Side-chain replacements in a minibinder against a PPM-type phosphatase

The target was a PPM-type phosphatase domain-containing protein from Acidobacteriota, possibly just one domain of it: MLTAHGVTHTGHVRKTNEDTLLVDLDLGLFLVADGMGGHTAGEVAAQLAVDTIQAFVARSQDGDNCTWPFGIDPDSSLAANRLRSAVQLANRRVFRASDSRDEYTGMGSTVVAVLVEDDRMAFAGVGDSRIYAYTEAGFSQLTTDDSWVATVLARDPEVDQTTLATHPMRHVLTNAIGAREETEVEVGERTFAVGDVLLLCSDGLYGGLDDETLAGVMGSMGSGTQVEGAVEQLLGAALDQGGKDNITALLMRRTV

The starting design was a helical minibinder of 63 residues: FYATLFIAAYQDALAEGDISPDEKERILEKQYQKNRKKTDDPEDLQEIKDSYEWILEEIRKNR

A model of the two together, with the target as the first chain:
Amino acid sequence: MLTAHGVTHTGHVRKTNEDTLLVDLDLGLFLVADGMGGHTAGEVAAQLAVDTIQAFVARSQDGDNCTWPFGIDPDSSLAANRLRSAVQLANRRVFRASDSRDEYTGMGSTVVAVLVEDDRMAFAGVGDSRIYAYTEAGFSQLTTDDSWVATVLARDPEVDQTTLATHPMRHVLTNAIGAREETEVEVGERTFAVGDVLLLCSDGLYGGLDDETLAGVMGSMGSGTQVEGAVEQLLGAALDQGGKDNITALLMRRTV
Amino acid sequence: FYATLFIAAYQDALAEGDISPDEKERILEKQYQKNRKKTDDPEDLQEIKDSYEWILEEIRKNR
Repeated sequence: MLTAHGVTHTGHVRKTNEDTLLVDLDLGLFLVADGMGGHTAGEVAAQLAVDTIQAFVARSQDGDNCTWPFGIDPDSSLAANRLRSAVQLANRRVFRASDSRDEYTGMGSTVVAVLVEDDRMAFAGVGDSRIYAYTEAGFSQLTTDDSWVATVLARDPEVDQTTLATHPMRHVLTNAIGAREETEVEVGERTFAVGDVLLLCSDGLYGGLDDETLAGVMGSMGSGTQVEGAVEQLLGAALDQGGKDNITALLMRRTV
Repeated sequence: FYATLFIAAYQDALAEGDISPDEKERILEKQYQKNRKKTDDPEDLQEIKDSYEWILEEIRKNR
């Protein structure tokens, strides 16, 4: 049985909330999207991405009766192919919307997505929203940030991170939904076992919290903390750190 | 957020082959002016300016 709960909050500083989320227990689909762009265009981009992903996942449940607009990878599961195509379609639709209207110029979104089938899941991320896992193996980040900072660290792991924290490029993404007409989407697959906990979140959550705080809350769910209470703990902690950006957190767990 | 748009425009310039440093600077400048018009927030404007100047310097280093 899956249990999931998500919250999104404008924060203390921003005037609008351009984040969105989806909890769809019937589809086994869970999304967080962090919209970007002026004049509420970020909200439009995030919602279009989420709606497009949900609609494609809904109509692709029977793979034999589905149109695959980007083809399929025979080495990937059905869930992974469904999620990859859904995210690629969302990217194309956000790009075309942004390209066709001046008020949407430059709009885009991050997305992190989980699609659960049976005891397994497919997962994907575009941008710097994140999926974390807490399992018997411990706490880890499942997604790789599409950020300039991440590319620097991959090339030179010994670079001074305090220099990166104040660098002009520190907030720069290397990929986002809608930034280019086509993008490659890497989809991971793994077991989602009883007792495993996932956190999907935007940078407004993790930007003010350390790994120990995230792991502590996620780990506490094994001792009876309910998903709703854990999400509210994370939100409260992020707000206490200033709430400078929109904050979104979605926790999910397999119980039995 | 607005800096993501600079990188996409810059990457598009690279994907179209041998784009001269002068043309890369022109593409970057156009995007900078668009980004500045999309916000009144002083922190956003500073981030847009800082990212623009850093990318411009990288283009000039590779002339």

The site consisted mostly of target loops, around G38, around G106 and between H167 and R180, with W148 contributed by a helix. The binder's first helix lay against target V172, L173 and R180, its second reached T105, and its third faced W148, H167, P168 and M169. All structures and effects on binding here were computed, and none was tested by experiment.

Let's talk about A3F, in the binder's first helix. It was predicted to hurt binding. The alanine had rested against target V172, and with phenylalanine the binder could not be placed reliably on the target. A likely reason is that a space suited to a methyl group could not hold a ring. A3 stayed.

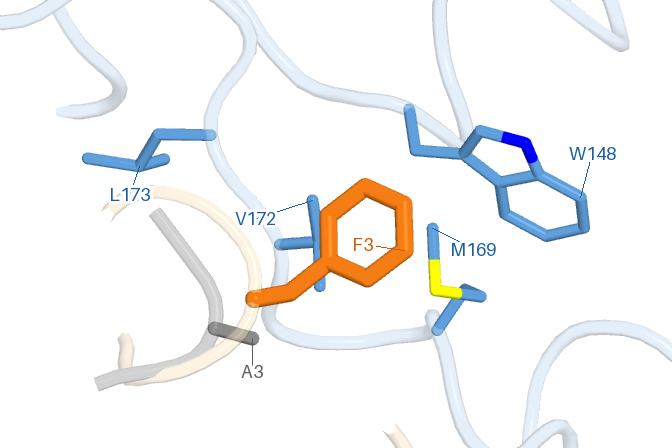
A3F laid onto the earlier pose near target W148, M169, V172 and L173, with the old side chain gray, the new one orange and target residues blue. Throughout, dashed lines are the polar contacts of just the one model drawn; the discussion ignores those that don't recur across predictions.

Introducing T4V, one position along, gave no real shift in predicted binding. Threonine had touched target L173 and hydrogen-bonded to its backbone. Valine, similar in shape but lacking the hydroxyl, lost that bond and lay against both L173 and A176, while binder E47 gained contact with target H171. The added packing may have offset the lost bond. T4 was retained.

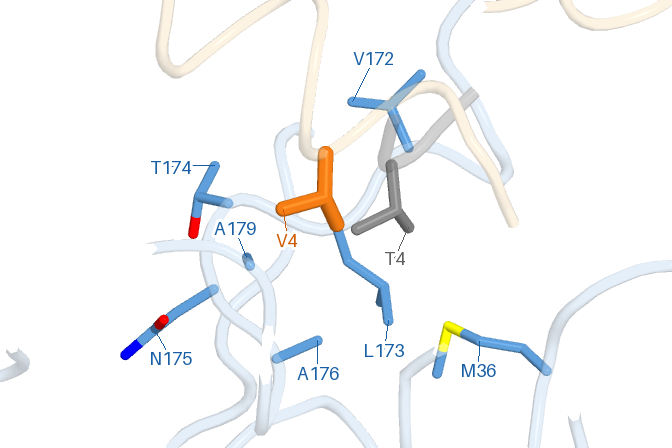
T4V beside target M36, L173, A176 and neighboring residues.

The Q11F variant, also in the first helix, was a weaker predicted binder than the best design so far, still the starting sequence. Glutamine had only grazed target T174 and R180. The variant had no dependable placement, so the cause is uncertain, but a bulky nonpolar ring may have suited these polar neighbors poorly. It was dropped.

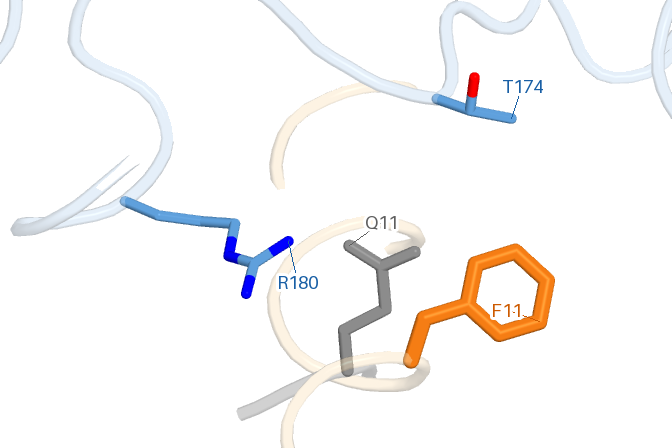
Q11F beside target T174 and R180.

Consider Y2N, at the start of the first helix. It left predicted binding about the same. Neither tyrosine nor asparagine held a consistent contact with the target, which probably explains why the ring could be spared. Binder T4 picked up a contact with target M36 to no evident benefit, and Y2 stayed.

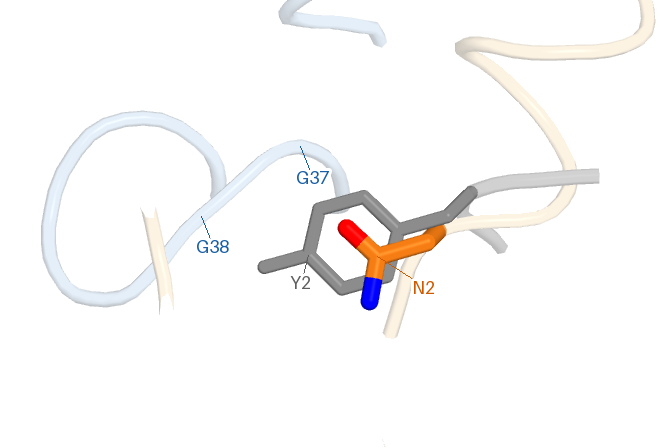
Y2N near target G37 and G38.

Introducing I55L in the third helix brought an improvement in predicted binding. Both side chains lay against target M169, so the contacts alone do not explain the gain. Leucine branches farther from the backbone and generally suits a helix better than isoleucine, which may have contributed. This became the best design so far.

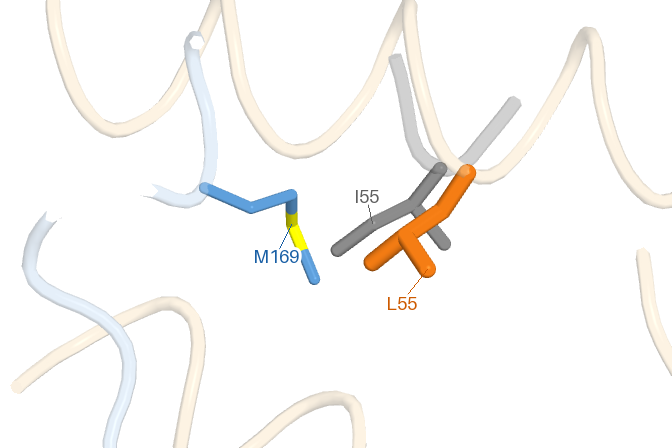
I55L beside target M169.

The variant combining T4E, L5Y and Q11L in the first helix was a far weaker predicted binder than the best design so far. Previously T4 had hydrogen-bonded to the backbone of target L173, L5 had brushed G106, and Q11 had leaned on R180. Afterward no trustworthy arrangement emerged. A charge beside nonpolar L173, a larger ring near G106 and the loss of a polar partner for R180 were all possible causes, and they could not be separated. None of these replacements was kept.

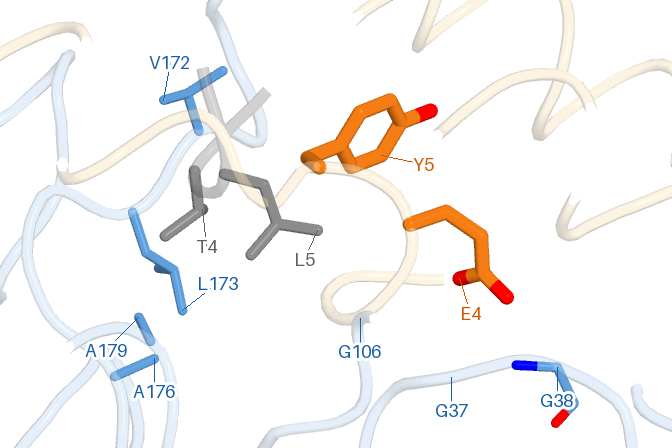
T4E and L5Y laid onto the earlier pose, near target G106, L173, A176 and A179.

Let's talk about I7K and D12N in the first helix, made together with D50M in the third. They were predicted to hurt binding severely, and the binder's position became uncertain. D12 had formed a salt bridge with target R180, which neutral asparagine cannot do. I7 had lightly touched target M169, V172 and L173, a nonpolar setting for a lysine, and D50 had just reached P168. Any of these changes could have contributed, and all were discarded.

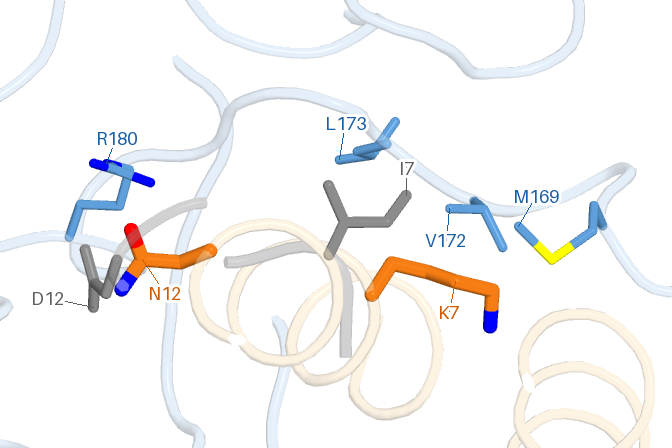
D12N and I7K laid onto the earlier pose, near target M169, V172, L173 and R180.

Introducing F1W at the binder's amino terminus, with E47N and L55P in the third helix, produced a decline in predicted binding. F1 had nestled among target M36, G106, M107, G108 and A176, L55 had met M169, and E47 had lacked a regular partner. The variant could not be positioned with confidence. Tryptophan may have been too large for the niche, or proline, which lacks a backbone amide hydrogen, may have disrupted the helix. The design with I55L alone remained ahead.

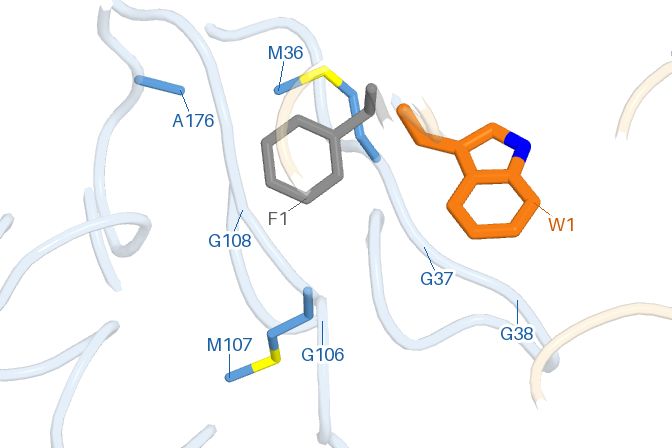
F1W laid onto the earlier pose, among target M36, G106, M107, G108 and A176.

The W54Y variant, in the third helix, was a stronger predicted binder than the best design so far. Tryptophan had contacted target W148, H167, P168 and M169 and hydrogen-bonded to H167. Tyrosine stayed against W148, H167 and M169 but lost P168 and the hydrogen bond. Those losses do not account for a gain, though they suggest that an aromatic ring could serve here without the bond. Y54 was carried forward with L55.

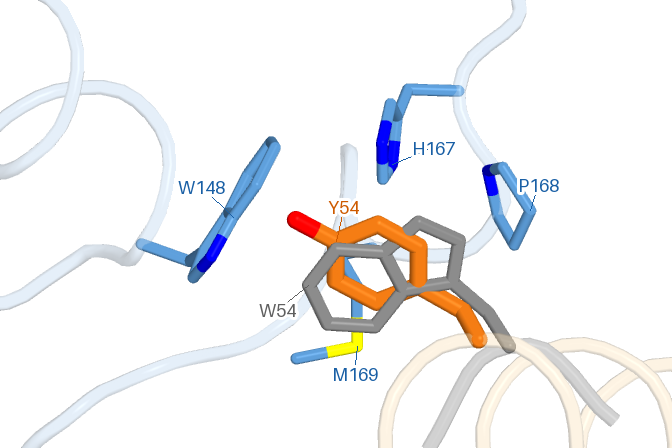
W54Y beside target W148, H167, P168 and M169.

Take F1M and Y2F at the amino-terminal end, together with D50K in the third helix. They were predicted to hurt binding greatly. Methionine reached the same target residues as F1 had, namely M36, G106, M107, G108 and A179. Position 2 exchanged a glancing touch on G38 for one on G106, and K50 lost the aspartate's contact with P168. These were modest changes for so large a decline. Perhaps a flexible chain filled the niche less well than a ring, or lysine was unwelcome near the target loop, but neither was tested alone. The set was dropped.

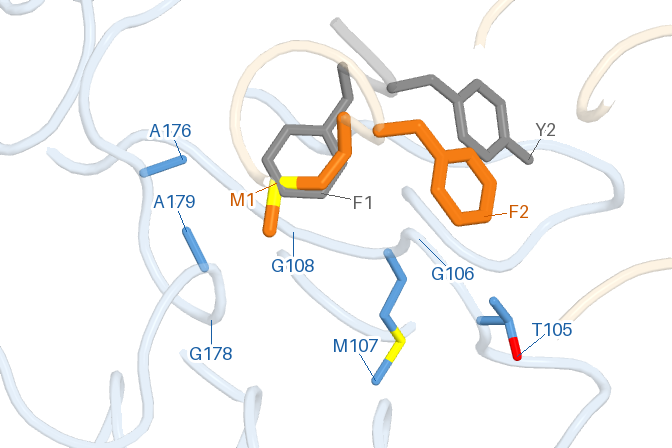
F1M and Y2F near target G106, M107, G108 and A179.

Introducing I7V in the first helix, with S51V and Y54W in the third, gave a large improvement in predicted binding. V7, like isoleucine, only skimmed target M169, V172, L173 and T174. Serine 51 had scarcely reached P168 and M169, whereas valine settled against M169 and V172. The restored W54 regained P168 and the hydrogen bond to H167. Elsewhere, binder Y2 gained a hydrogen bond to the backbone of target G38, and binder D50 lost contact with P168.

Covering a nonpolar patch with V51 is an attractive explanation, especially since tryptophan had earlier trailed tyrosine at position 54. Still, the replacements came together and none can take the credit alone. All three were carried forward.

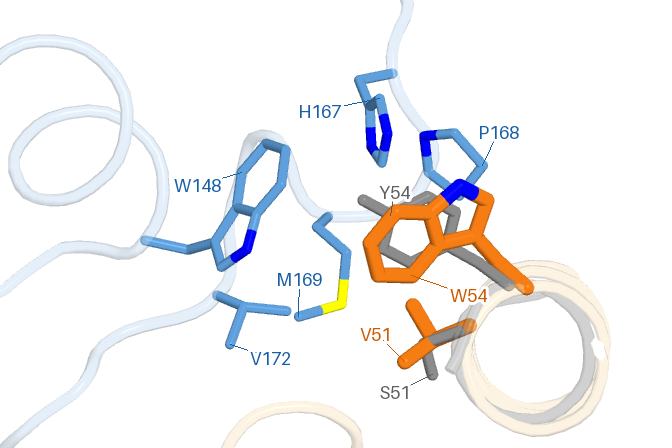
Y54W and S51V beside target W148, H167, P168, M169 and V172.

The Q11E variant, in the first helix, was a stronger predicted binder than the best design so far. Glutamine had hydrogen-bonded to the backbone of target T174 and rested on R180. Glutamate instead formed a salt bridge with R180. Other contacts shifted too: binder L5 gained target G106 and V7 gained M169 and V172, while binder F1 and A8 lost A179 and L55 lost M169. Charge pairing probably drove the improvement, a reading consistent with the poorer designs that had carried phenylalanine or leucine here. E11 was kept.

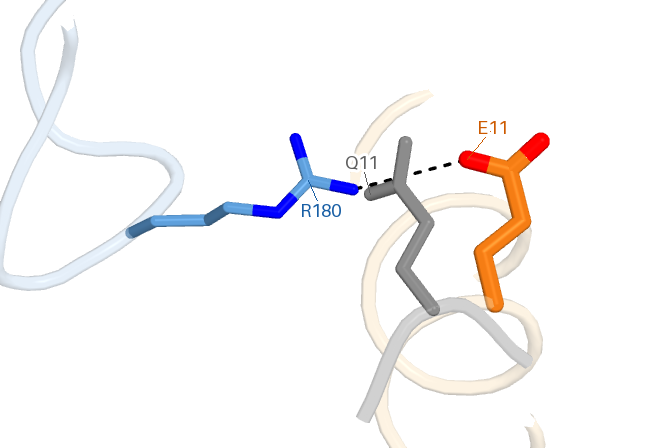
Q11E beside target R180, with the old binder laid onto the new pose.

Let's talk about W54L, back in the third helix. It was predicted to hurt binding. Leucine still touched target H167 and M169 but gave up W148, P168 and the hydrogen bond to H167. A new bond from binder Y2 to the backbone of target T105 and a contact between V51 and P168 did not compensate. Tyrosine had done well without P168 or the H167 bond, so the likelier cost was losing the aromatic ring and its reach to W148. W54 stayed.

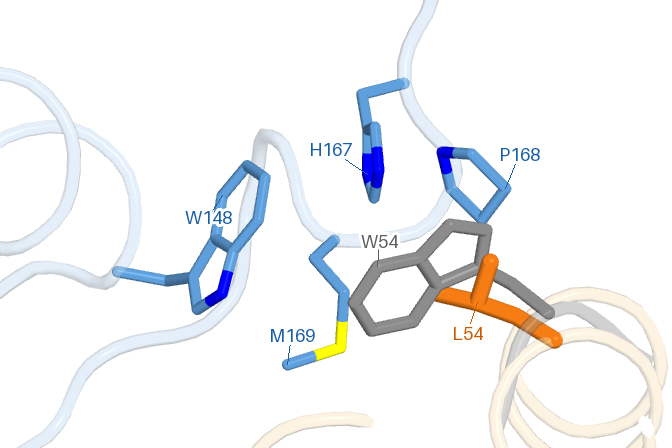
W54L beside target W148, H167, P168 and M169.

Introducing N62E, near the end of the third helix, yielded no appreciable shift in predicted binding. Neither side chain engaged the target consistently, so the added charge presumably faced solvent. Binder Y2 gained a hydrogen bond to the backbone of target T105 without apparent effect. The replacement was not adopted.

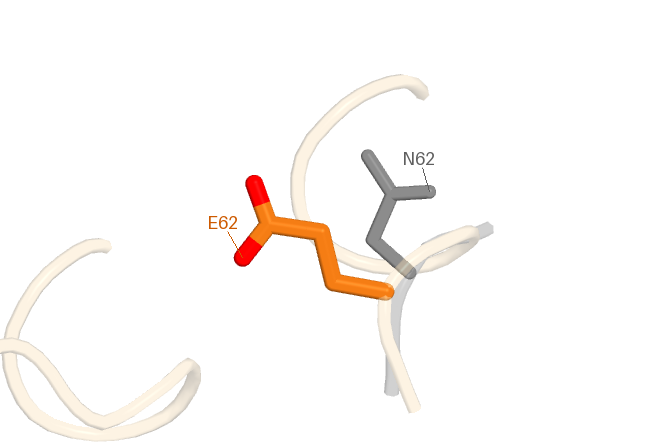
N62E, with no target residue close enough to be drawn.

The A3Y variant, in the first helix, was a far weaker predicted binder than the best design so far. Alanine had made only slight contact with target V172, yet with tyrosine no reliable bound arrangement was found. As with phenylalanine, crowding is the natural inference. A residue that contributes little contact may still need to be small, and A3 was retained.

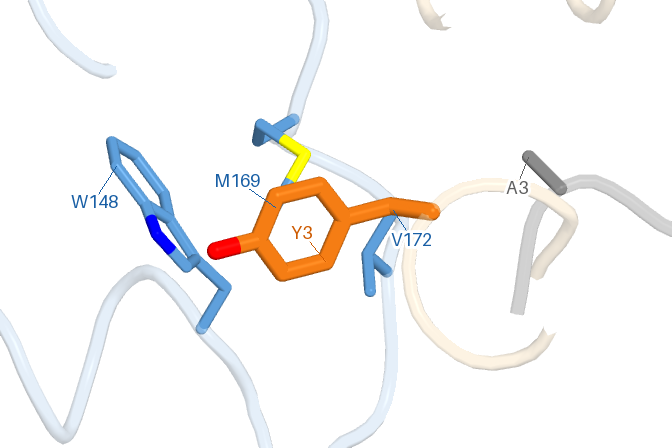
A3Y laid onto the earlier pose, near target W148, M169 and V172.

The best design overall carried I7V, Q11E, S51V and I55L. It had a confidently modeled interface and was predicted to bind far better than the start.

Its sequence was: FYATLFVAAYEDALAEGDISPDEKERILEKQYQKNRKKTDDPEDLQEIKDVYEWLLEEIRKNR

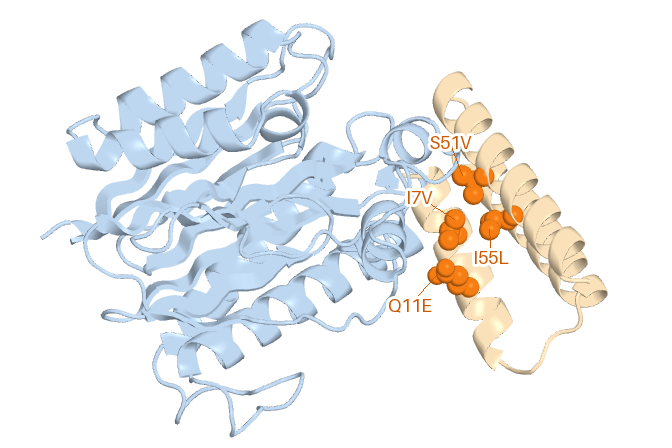
The whole final complex, with the target pale blue, the binder pale orange and side chains that differ from the start as orange spheres.

Taken together, the predictions favored nonpolar coverage of the target's loops alongside acidic partners for R180, supplied by binder E11 and D12. Binder position 54 did best with an aromatic ring, tyrosine or tryptophan, against target W148, H167 and M169. The best design placed compact nonpolar V7 and V51 on the patch formed by target M169 and V172, and leucine was preferred to isoleucine at binder position 55. Binder F1 occupied the niche at target M36 and G106 to G108, although it was never varied alone, and either threonine or valine served at position 4 against target L173. Binder positions 2 and 62 tolerated the single replacements tried.

The predictions argued against large rings at binder position 3, a nonpolar ring at 11 and leucine at 54. With less certainty, because the replacements came in groups, they also disfavored charges at 4 and 7, removal of the acid at 12, lysine at 50 and proline within the third helix.